The target is the cell envelope integrity TolA C-terminal domain-containing protein from Enterobacterales.

Target sequence: MKRIITIAAVLFLVGCAHQGRENYNAQHNPAATTPNEYAQQMREYMSGAMAGIEHGKTCHIALKYDVSGLLMDVKSQGGDPTLCSQILHYMTDPRYPVPAAPAEMRSAPIVLDFNS

Starting minibinder sequence: QKKSAEELAKEFFDALVPLYTKEELKAEGYEDEDEMYELIKLALDSALEEIEKEGLPLTEENLSNYFRYYFLEYREAFKAAKQ

Backbone model:
Amino acid sequence: MKRIITIAAVLFLVGCAHQGRENYNAQHNPAATTPNEYAQQMREYMSGAMAGIEHGKTCHIALKYDVSGLLMDVKSQGGDPTLCSQILHYMTDPRYPVPAAPAEMRSAPIVLDFNS
Amino acid sequence: QKKSAEELAKEFFDALVPLYTKEELKAEGYEDEDEMYELIKLALDSALEEIEKEGLPLTEENLSNYFRYYFLEYREAFKAAKQ
């Protein structure tokens, strides 16, 4: 009962007109095959995610990948509210696909520390 | 043959749920895994609709990217509705 009412409320709240995202032909790097390659791709990605943020802020982000290496979920674990909000928005924007994880990094969530 | 939205929802649920501890599920406001499954279905339906509307190929990567966008949106609305 409460669950049904809650789900219906989600539909109502999100049912406000969300404009479709810009039509991008997103080009992605191939999935990293090693943790070092992943770390390099992610370091470059993190620079874009923090663009324009003043120095000295931190945010901790948990990433949850599936067995195929595709990112399924991102979640803030705390930090500066402005930086965390910007990172979450960036990481959920289809224009900025998050690097895929190599096989040995898919069995547990990964925690990244963003330092602006 | 294309998978149905329900079949995809089960695949996403099976992939996503084991990545959460019971403490994490409770912290997100879920009474049980069924509530998370319902949000996954909503996010997938929206992702599939948007991918088709935008004329994008239905790839796992495109589906994952748009699923993640809508899942965040619906999770935030879910938490607000719980309060």
């Amino acid at each position: 009962m409460k669950r049904i009412i809650t789900i219906a409320a989600v539909l109502f709240l999100v049912g406000c007109a969300h404009q479709g995202r810009e039509n991008y032909n997103a080009q992605h790097n191939p999935a990293a095959t090693t943790p070092n390659e992943y770390a390099q791709q992610m370091r470059e990605y993190m620079s874009g995610a923090m663009a324009g943020i003043e120095h000295g802020k931190t945010c901790h982000i948990a990433l949850k990948y599936d067995v195929s290496g595709l990112l399924m979920d991102v979640k803030s674990q705390g930090g500066d509210p402005t930086l965390c909000s910007q990172i979450l928005h960036y990481m959920t924007d289809p224009r900025y696909p998050v690097p895929a994880a190599p096989a040995e990094m898919r069995s547990a969530p990964i925690v990244l520390d963003f330092n602006s | 043959q294309k998978k149905s939205a329900e079949e995809l929802a089960k695949e996403f649920f099976d992939a996503l749920v084991p990545l959460y501890t019971k403490e994490e599920l409770k912290a997100e406001g879920y009474e049980d895994e069924d509530e998370m499954y319902e949000l996954i279905k909503l996010a997938l339906d929206s992702a599939l609709e948007e991918i088709e509307k935008e004329g994008l190929p239905l790839t796992e990567e495109n589906l994952s990217n748009y699923f993640r966008y809508y899942f965040l949106e619906y999770r935030e609305a879910f938490k607000a509705a719980k309060q």

All structures and effects on binding described here were computed, and none was measured.

## Design 1: F71P

Phe71, in the binder's fourth helix, rested against the target's Asp73. Replacing it with proline lowered predicted affinity, and the variant could not be placed reliably on the target. Proline lacks the amide hydrogen needed for helical hydrogen bonding, so it probably disturbed the helix.

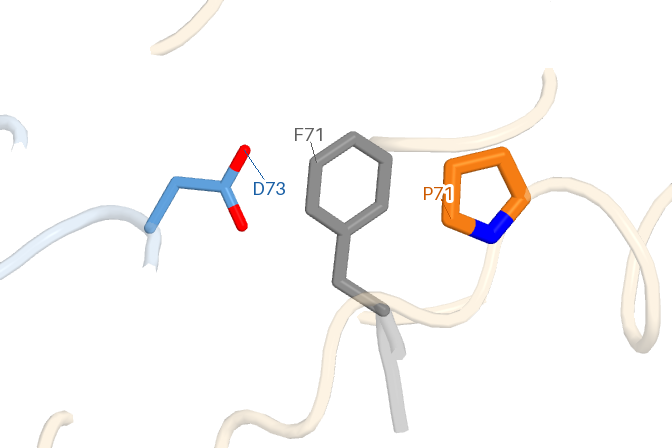
F71P overlaid on the parent's pose near target Asp73, with the old side chain gray, the new one orange and target residues blue. Here and below, any dashes link polar atoms that lie close in one sampled model; the discussion ignores those that don't recur across predictions.

## Design 2: E24S and E35W

In the binder, Glu24 of helix 2 formed a salt bridge with target Lys64, and Glu35 of helix 3 lay against target Arg3. With serine and tryptophan in their places, the design was a poorer predicted binder. No dependable binding mode emerged. Removing two acids beside basic target residues may have weakened the attraction, though their separate effects are unresolved here.

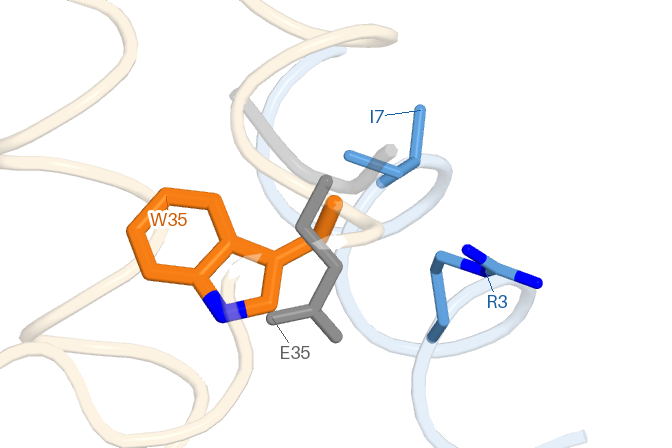
E35W overlaid on the parent's pose, with target Arg3 and Ile7.

## Design 3: F67L

Phe67, in binder helix 4, only grazed target Met72. Leucine here was computed to be unfavorable and left the binder's placement uncertain. So faint a contact does not explain the loss; the ring may instead support the binder's own fold.

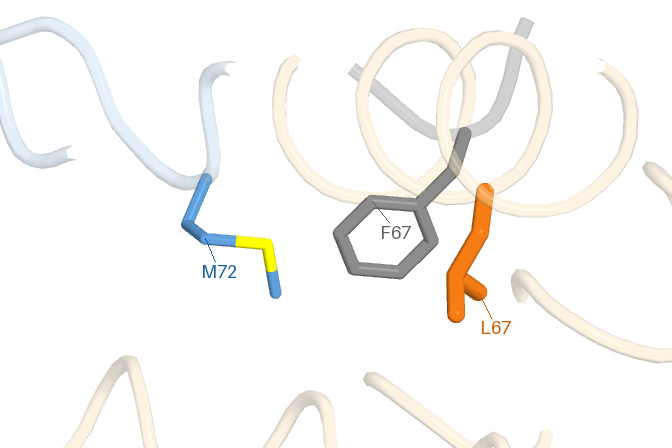
F67L beside target Met72.

## Design 4: E24A, E35L and F67L

This design combined leucine at binder position 67, near target Met72, with nonpolar replacements for the glutamates that met target Lys64 and Arg3. The result was a predicted loss, with no well-defined complex. Lost charge pairing may have contributed, but F67L was already unfavorable alone. The starting design remained the parent sequence.

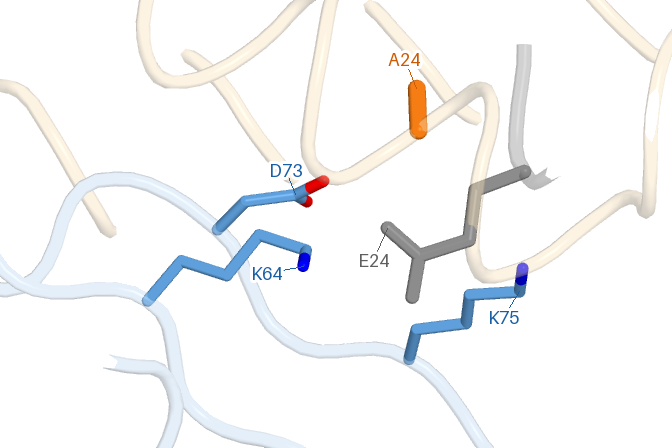
E24A overlaid on the parent's pose, with target Lys64, Asp73 and Lys75.

## Design 5: N65D

Asn65, in binder helix 4, sat against target Pro94. Changing it to aspartate produced a large predicted gain, and this design became the parent sequence.

Asp65 kept the proline contact and added a hydrogen bond to target His28, while binder Glu61 lost its own bond to that histidine. Aspartate has nearly the shape of asparagine, but its charged carboxylate is a stronger acceptor and probably suited His28 better. Other contacts shifted too: binder Phe67 settled against target Met72, and binder Phe71 left target Asp73. That last change suggests that Design 1 suffered more from proline than from a missing ring contact.

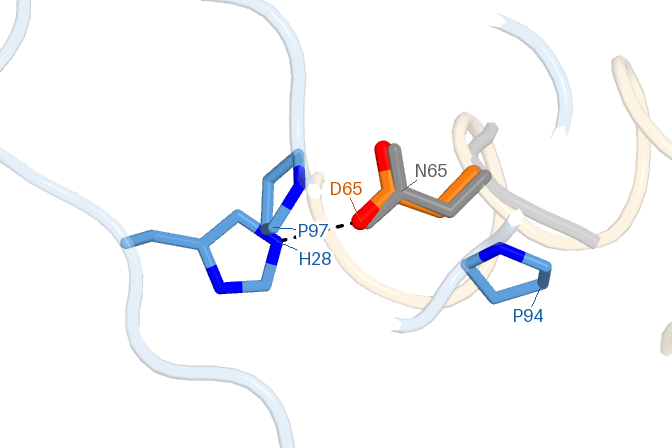
N65D with target His28, Pro94 and Pro97.

## Design 6: Y20A and R68M

Tyr20, in a binder loop, touched target Lys64 and hydrogen-bonded to target Asp73. Arg68, in binder helix 4, bonded to the backbone of target Leu71 and Met91 and lay against Leu71 and Met72. With alanine and methionine substituted, predicted affinity was far lower, and no reliable complex was obtained. Neither new side chain can donate a hydrogen bond, a likely cause, although the loss cannot be assigned to either alone.

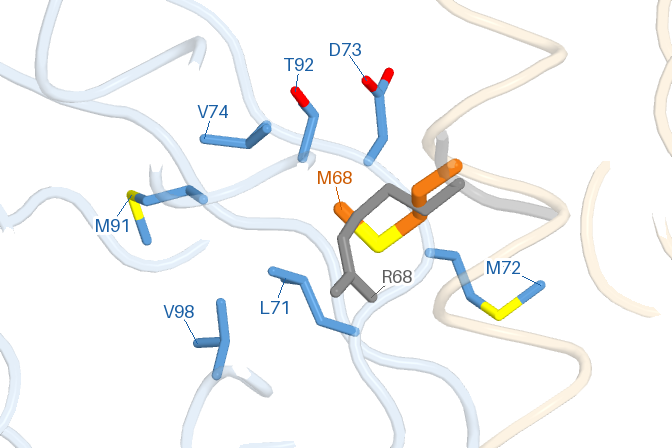
R68M overlaid on the parent's pose, with target residues including Leu71, Met72 and Met91.

## Design 7: Y20D and D65S

Binder Tyr20, the partner of target Lys64 and Asp73, became aspartate, while binder Asp65, bonded to target His28, became serine. This was a much poorer predicted binder, with no trustworthy placement. Asp20 may have repelled target Asp73, and serine may have been too short to reach His28; either or both could be responsible.

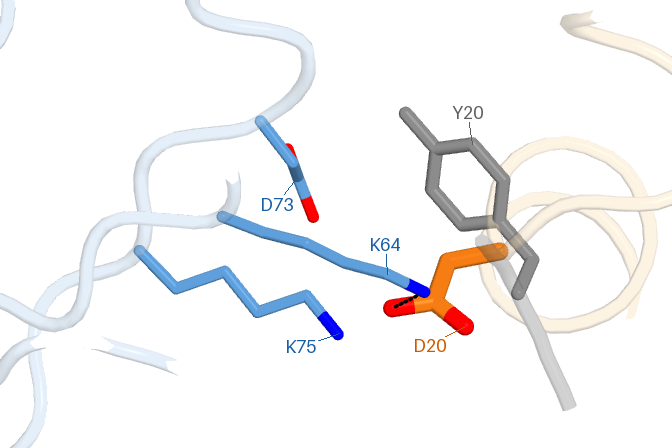
Y20D with target Lys64, Asp73 and Lys75.

## Design 8: E24S

Here serine replaced binder Glu24, the salt-bridge partner of target Lys64, with no accompanying mutation. The change was computed to be strongly unfavorable, and the binding mode became uncertain. Serine has neither the charge nor the reach of glutamate, which suggests that this ion pair helped hold the binder in place.

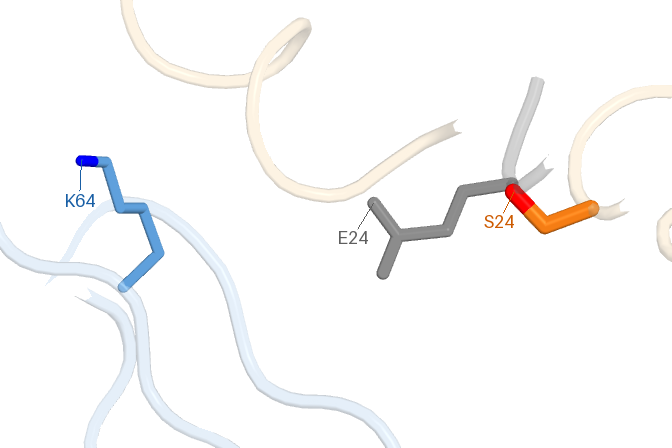
E24S beside target Lys64.

## Design 9: E24Q

The same binder glutamate, paired with target Lys64, was changed to glutamine, which is similar in size but neutral. Predicted affinity was lower, and the parent sequence was retained. Gln24 made no salt bridge and only brushed target Lys75. New hydrogen bonds elsewhere, to target Asn23 and Tyr24, did not compensate. Because length was preserved, charge appears to matter at this position.

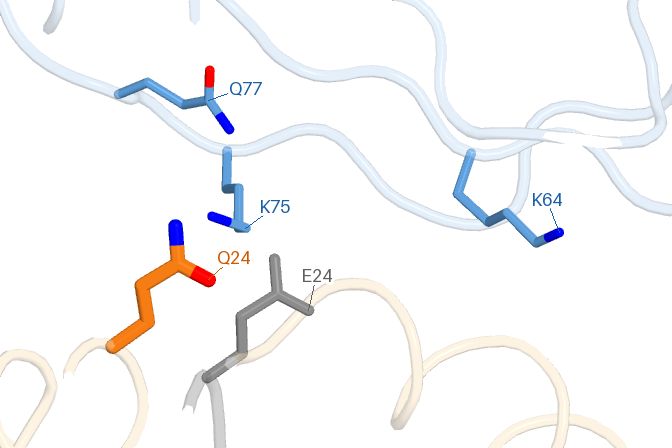
E24Q with target Lys64, Lys75 and Gln77.

## Design 10: E60K and L72V

Both mutations lay in binder helix 4, where Glu60 made glancing contact with target Ser68 and Leu70, and Leu72 rested on target Thr92. Together they gave a predicted gain and were carried forward.

Lys60 lay against target Leu70, and Val72 still reached Thr92. Binder Phe12 and Leu39 picked up contacts with target Leu70 and Ile7, respectively, although binder Arg68 lost its bond to the backbone of target Leu71. Lysine's long hydrocarbon stem may suit a leucine neighbor better than glutamate does, but neither mutation was tested alone.

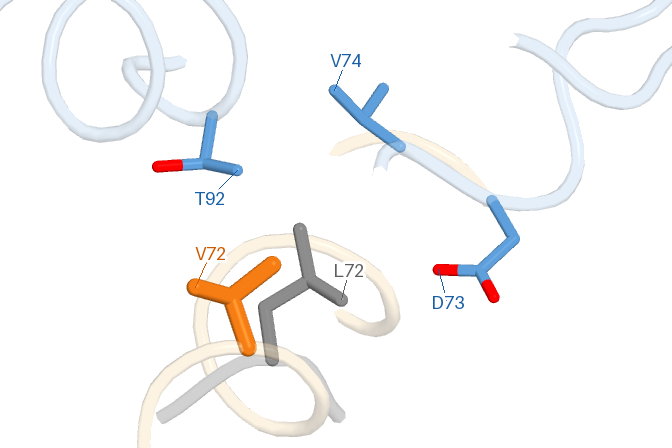
L72V with target Asp73, Val74 and Thr92.

## Design 11: F12A

Phe12, in binder helix 1, pressed against target Leu70 and Met72. Trimming it to alanine made a better predicted binder, which became the parent sequence.

Ala12 scarcely reached Met72, but binder Phe67 regained a contact with that methionine, and binder Arg68 recovered its bond to target Leu71 as binder Ser64 lost its own. The bulky ring may have crowded this patch, so that removing it let helix 4 sit more favorably.

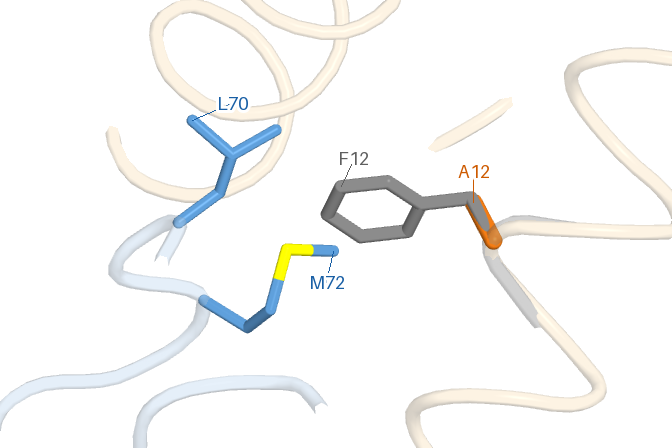
F12A with target Leu70 and Met72.

## Design 12: E38D

Glu38, in binder helix 3, formed a salt bridge with target Arg3. Shortening it to aspartate left predicted affinity about the same, and the mutation was not kept. Asp38 preserved the bridge, probably because the flexible arginine could accommodate a shorter partner.

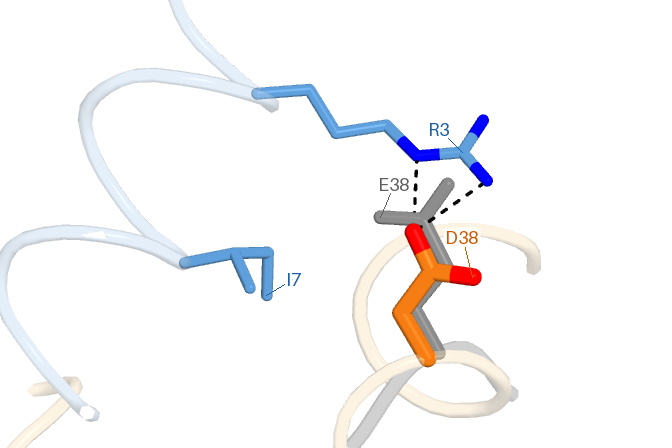
E38D with target Arg3 and Ile7.

## Design 13: A81I

Ala81, near the end of binder helix 4, lightly touched target Thr6 and Ala9. Isoleucine was computed to be roughly neutral and was not adopted. It fitted against Ala9, Val10 and Leu13 of the target's N-terminal helix, yet these added hydrophobic contacts brought no evident benefit.

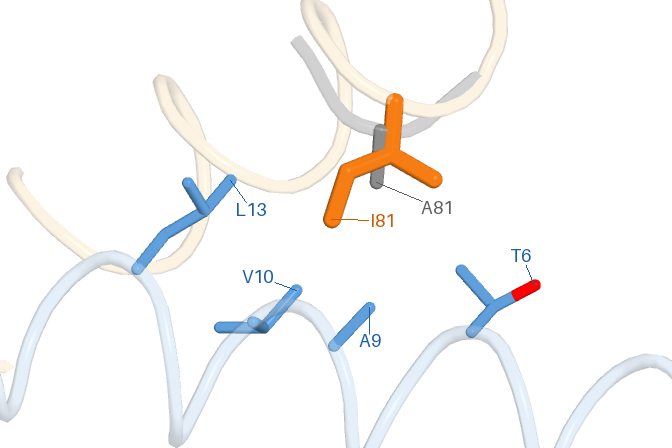
A81I with target Thr6, Ala9, Val10 and Leu13.

## Design 14: E73Q and Y74N

In binder helix 4, Glu73 contacted target His18, and Tyr74 covered target Val10 and Val14. Glutamine and asparagine gave no clear predicted gain or loss, so the parent sequence stood. Gln73 had no lasting target contact, and Asn74 only skimmed the valines. As in Design 13, packing on this side of the target helix seemed to matter little.

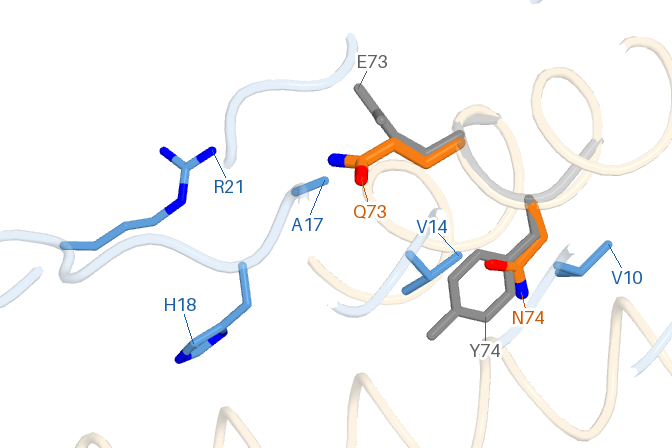
Y74N and E73Q with target Val10, Val14, Ala17, His18 and Arg21.

## Design 15: A15R

Ala15, in binder helix 1, was just within reach of target Asp66. With arginine there, predicted affinity was essentially unchanged, and alanine was retained. Arg15 formed a salt bridge with Asp66 and touched target Val67. The cost of desolvating and ordering a long charged side chain may have offset the new attraction.

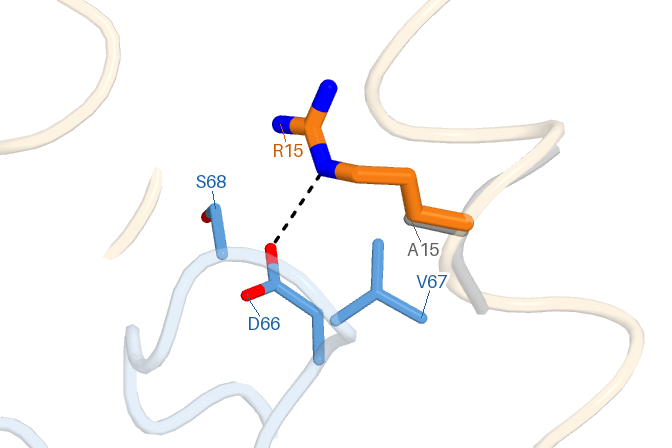
A15R with target Asp66, Val67 and Ser68.

## Design 16: L16V, E33A and Y69K

In the binder, Leu16 of helix 1 touched target Met72, Glu33 of helix 3 had no persistent target partner, and Tyr69 of helix 4 lay against target His18, Arg21 and Thr92. With all three mutated, predicted affinity was higher, and the mutations were kept.

Val16 still met Met72, Ala33 remained without a steady contact, and Lys69 rested on target Pro94. Binder Ala15 and Glu38 gained contacts with target Asp66 and Ile7, respectively. However, like charges also came together: Lys69 with target Arg21, and binder Lys79 with target Lys75. The contacts do not clearly explain the gain, and no single mutation can be credited.

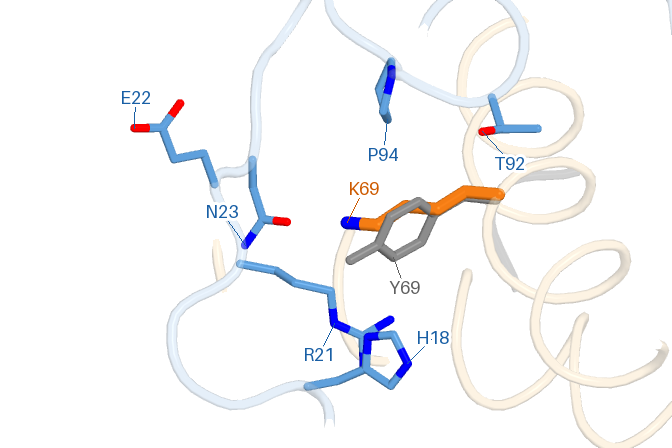
Y69K with target residues including His18, Arg21, Thr92 and Pro94.

## What the predictions favor

Design 16 was the best overall and a far better predicted binder than the start, carrying F12A, L16V, E33A, E60K, N65D, Y69K and L72V.

Final sequence: QKKSAEELAKEAFDAVVPLYTKEELKAEGYEDADEMYELIKLALDSALEEIEKEGLPLTKENLSDYFRKYFVEYREAFKAAKQ

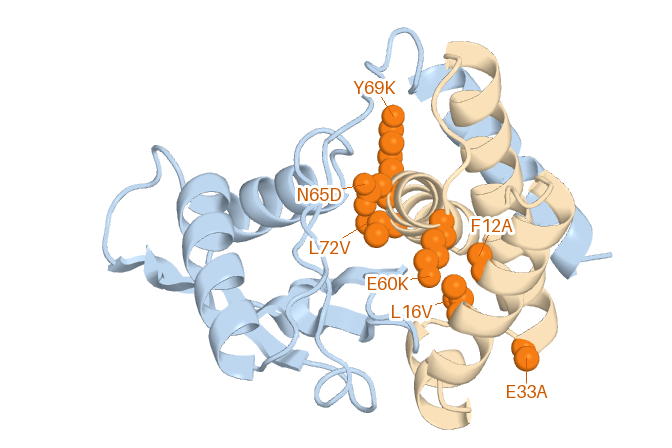
The final complex, with the target pale blue, the binder pale orange and side chains that differ from the start as orange spheres.

The predictions most clearly favor two acidic binder residues: aspartate at 65, facing target His28, and glutamate at 24, facing target Lys64. They also support keeping the hydrogen-bond donors Tyr20, for target Asp73, and Arg68, for the target backbone at Leu71 and Met91, although these were changed only in combinations.

Around target Leu70 and Met72, the predictions favor a small residue at binder position 12 and phenylalanine over leucine at 67. Binder Lys60 and Val72 were favorable as a pair, and Val16, Ala33 and Lys69 as a group. Extra contacts from binder positions 15 and 81 offered no predicted advantage, while 38, 73 and 74 tolerated the substitutions tried. The binder changes to avoid, on these predictions, are a proline within helix 4, a neutral residue at 24, and combinations that strip the hydrogen-bonding groups from positions 20, 65 and 68.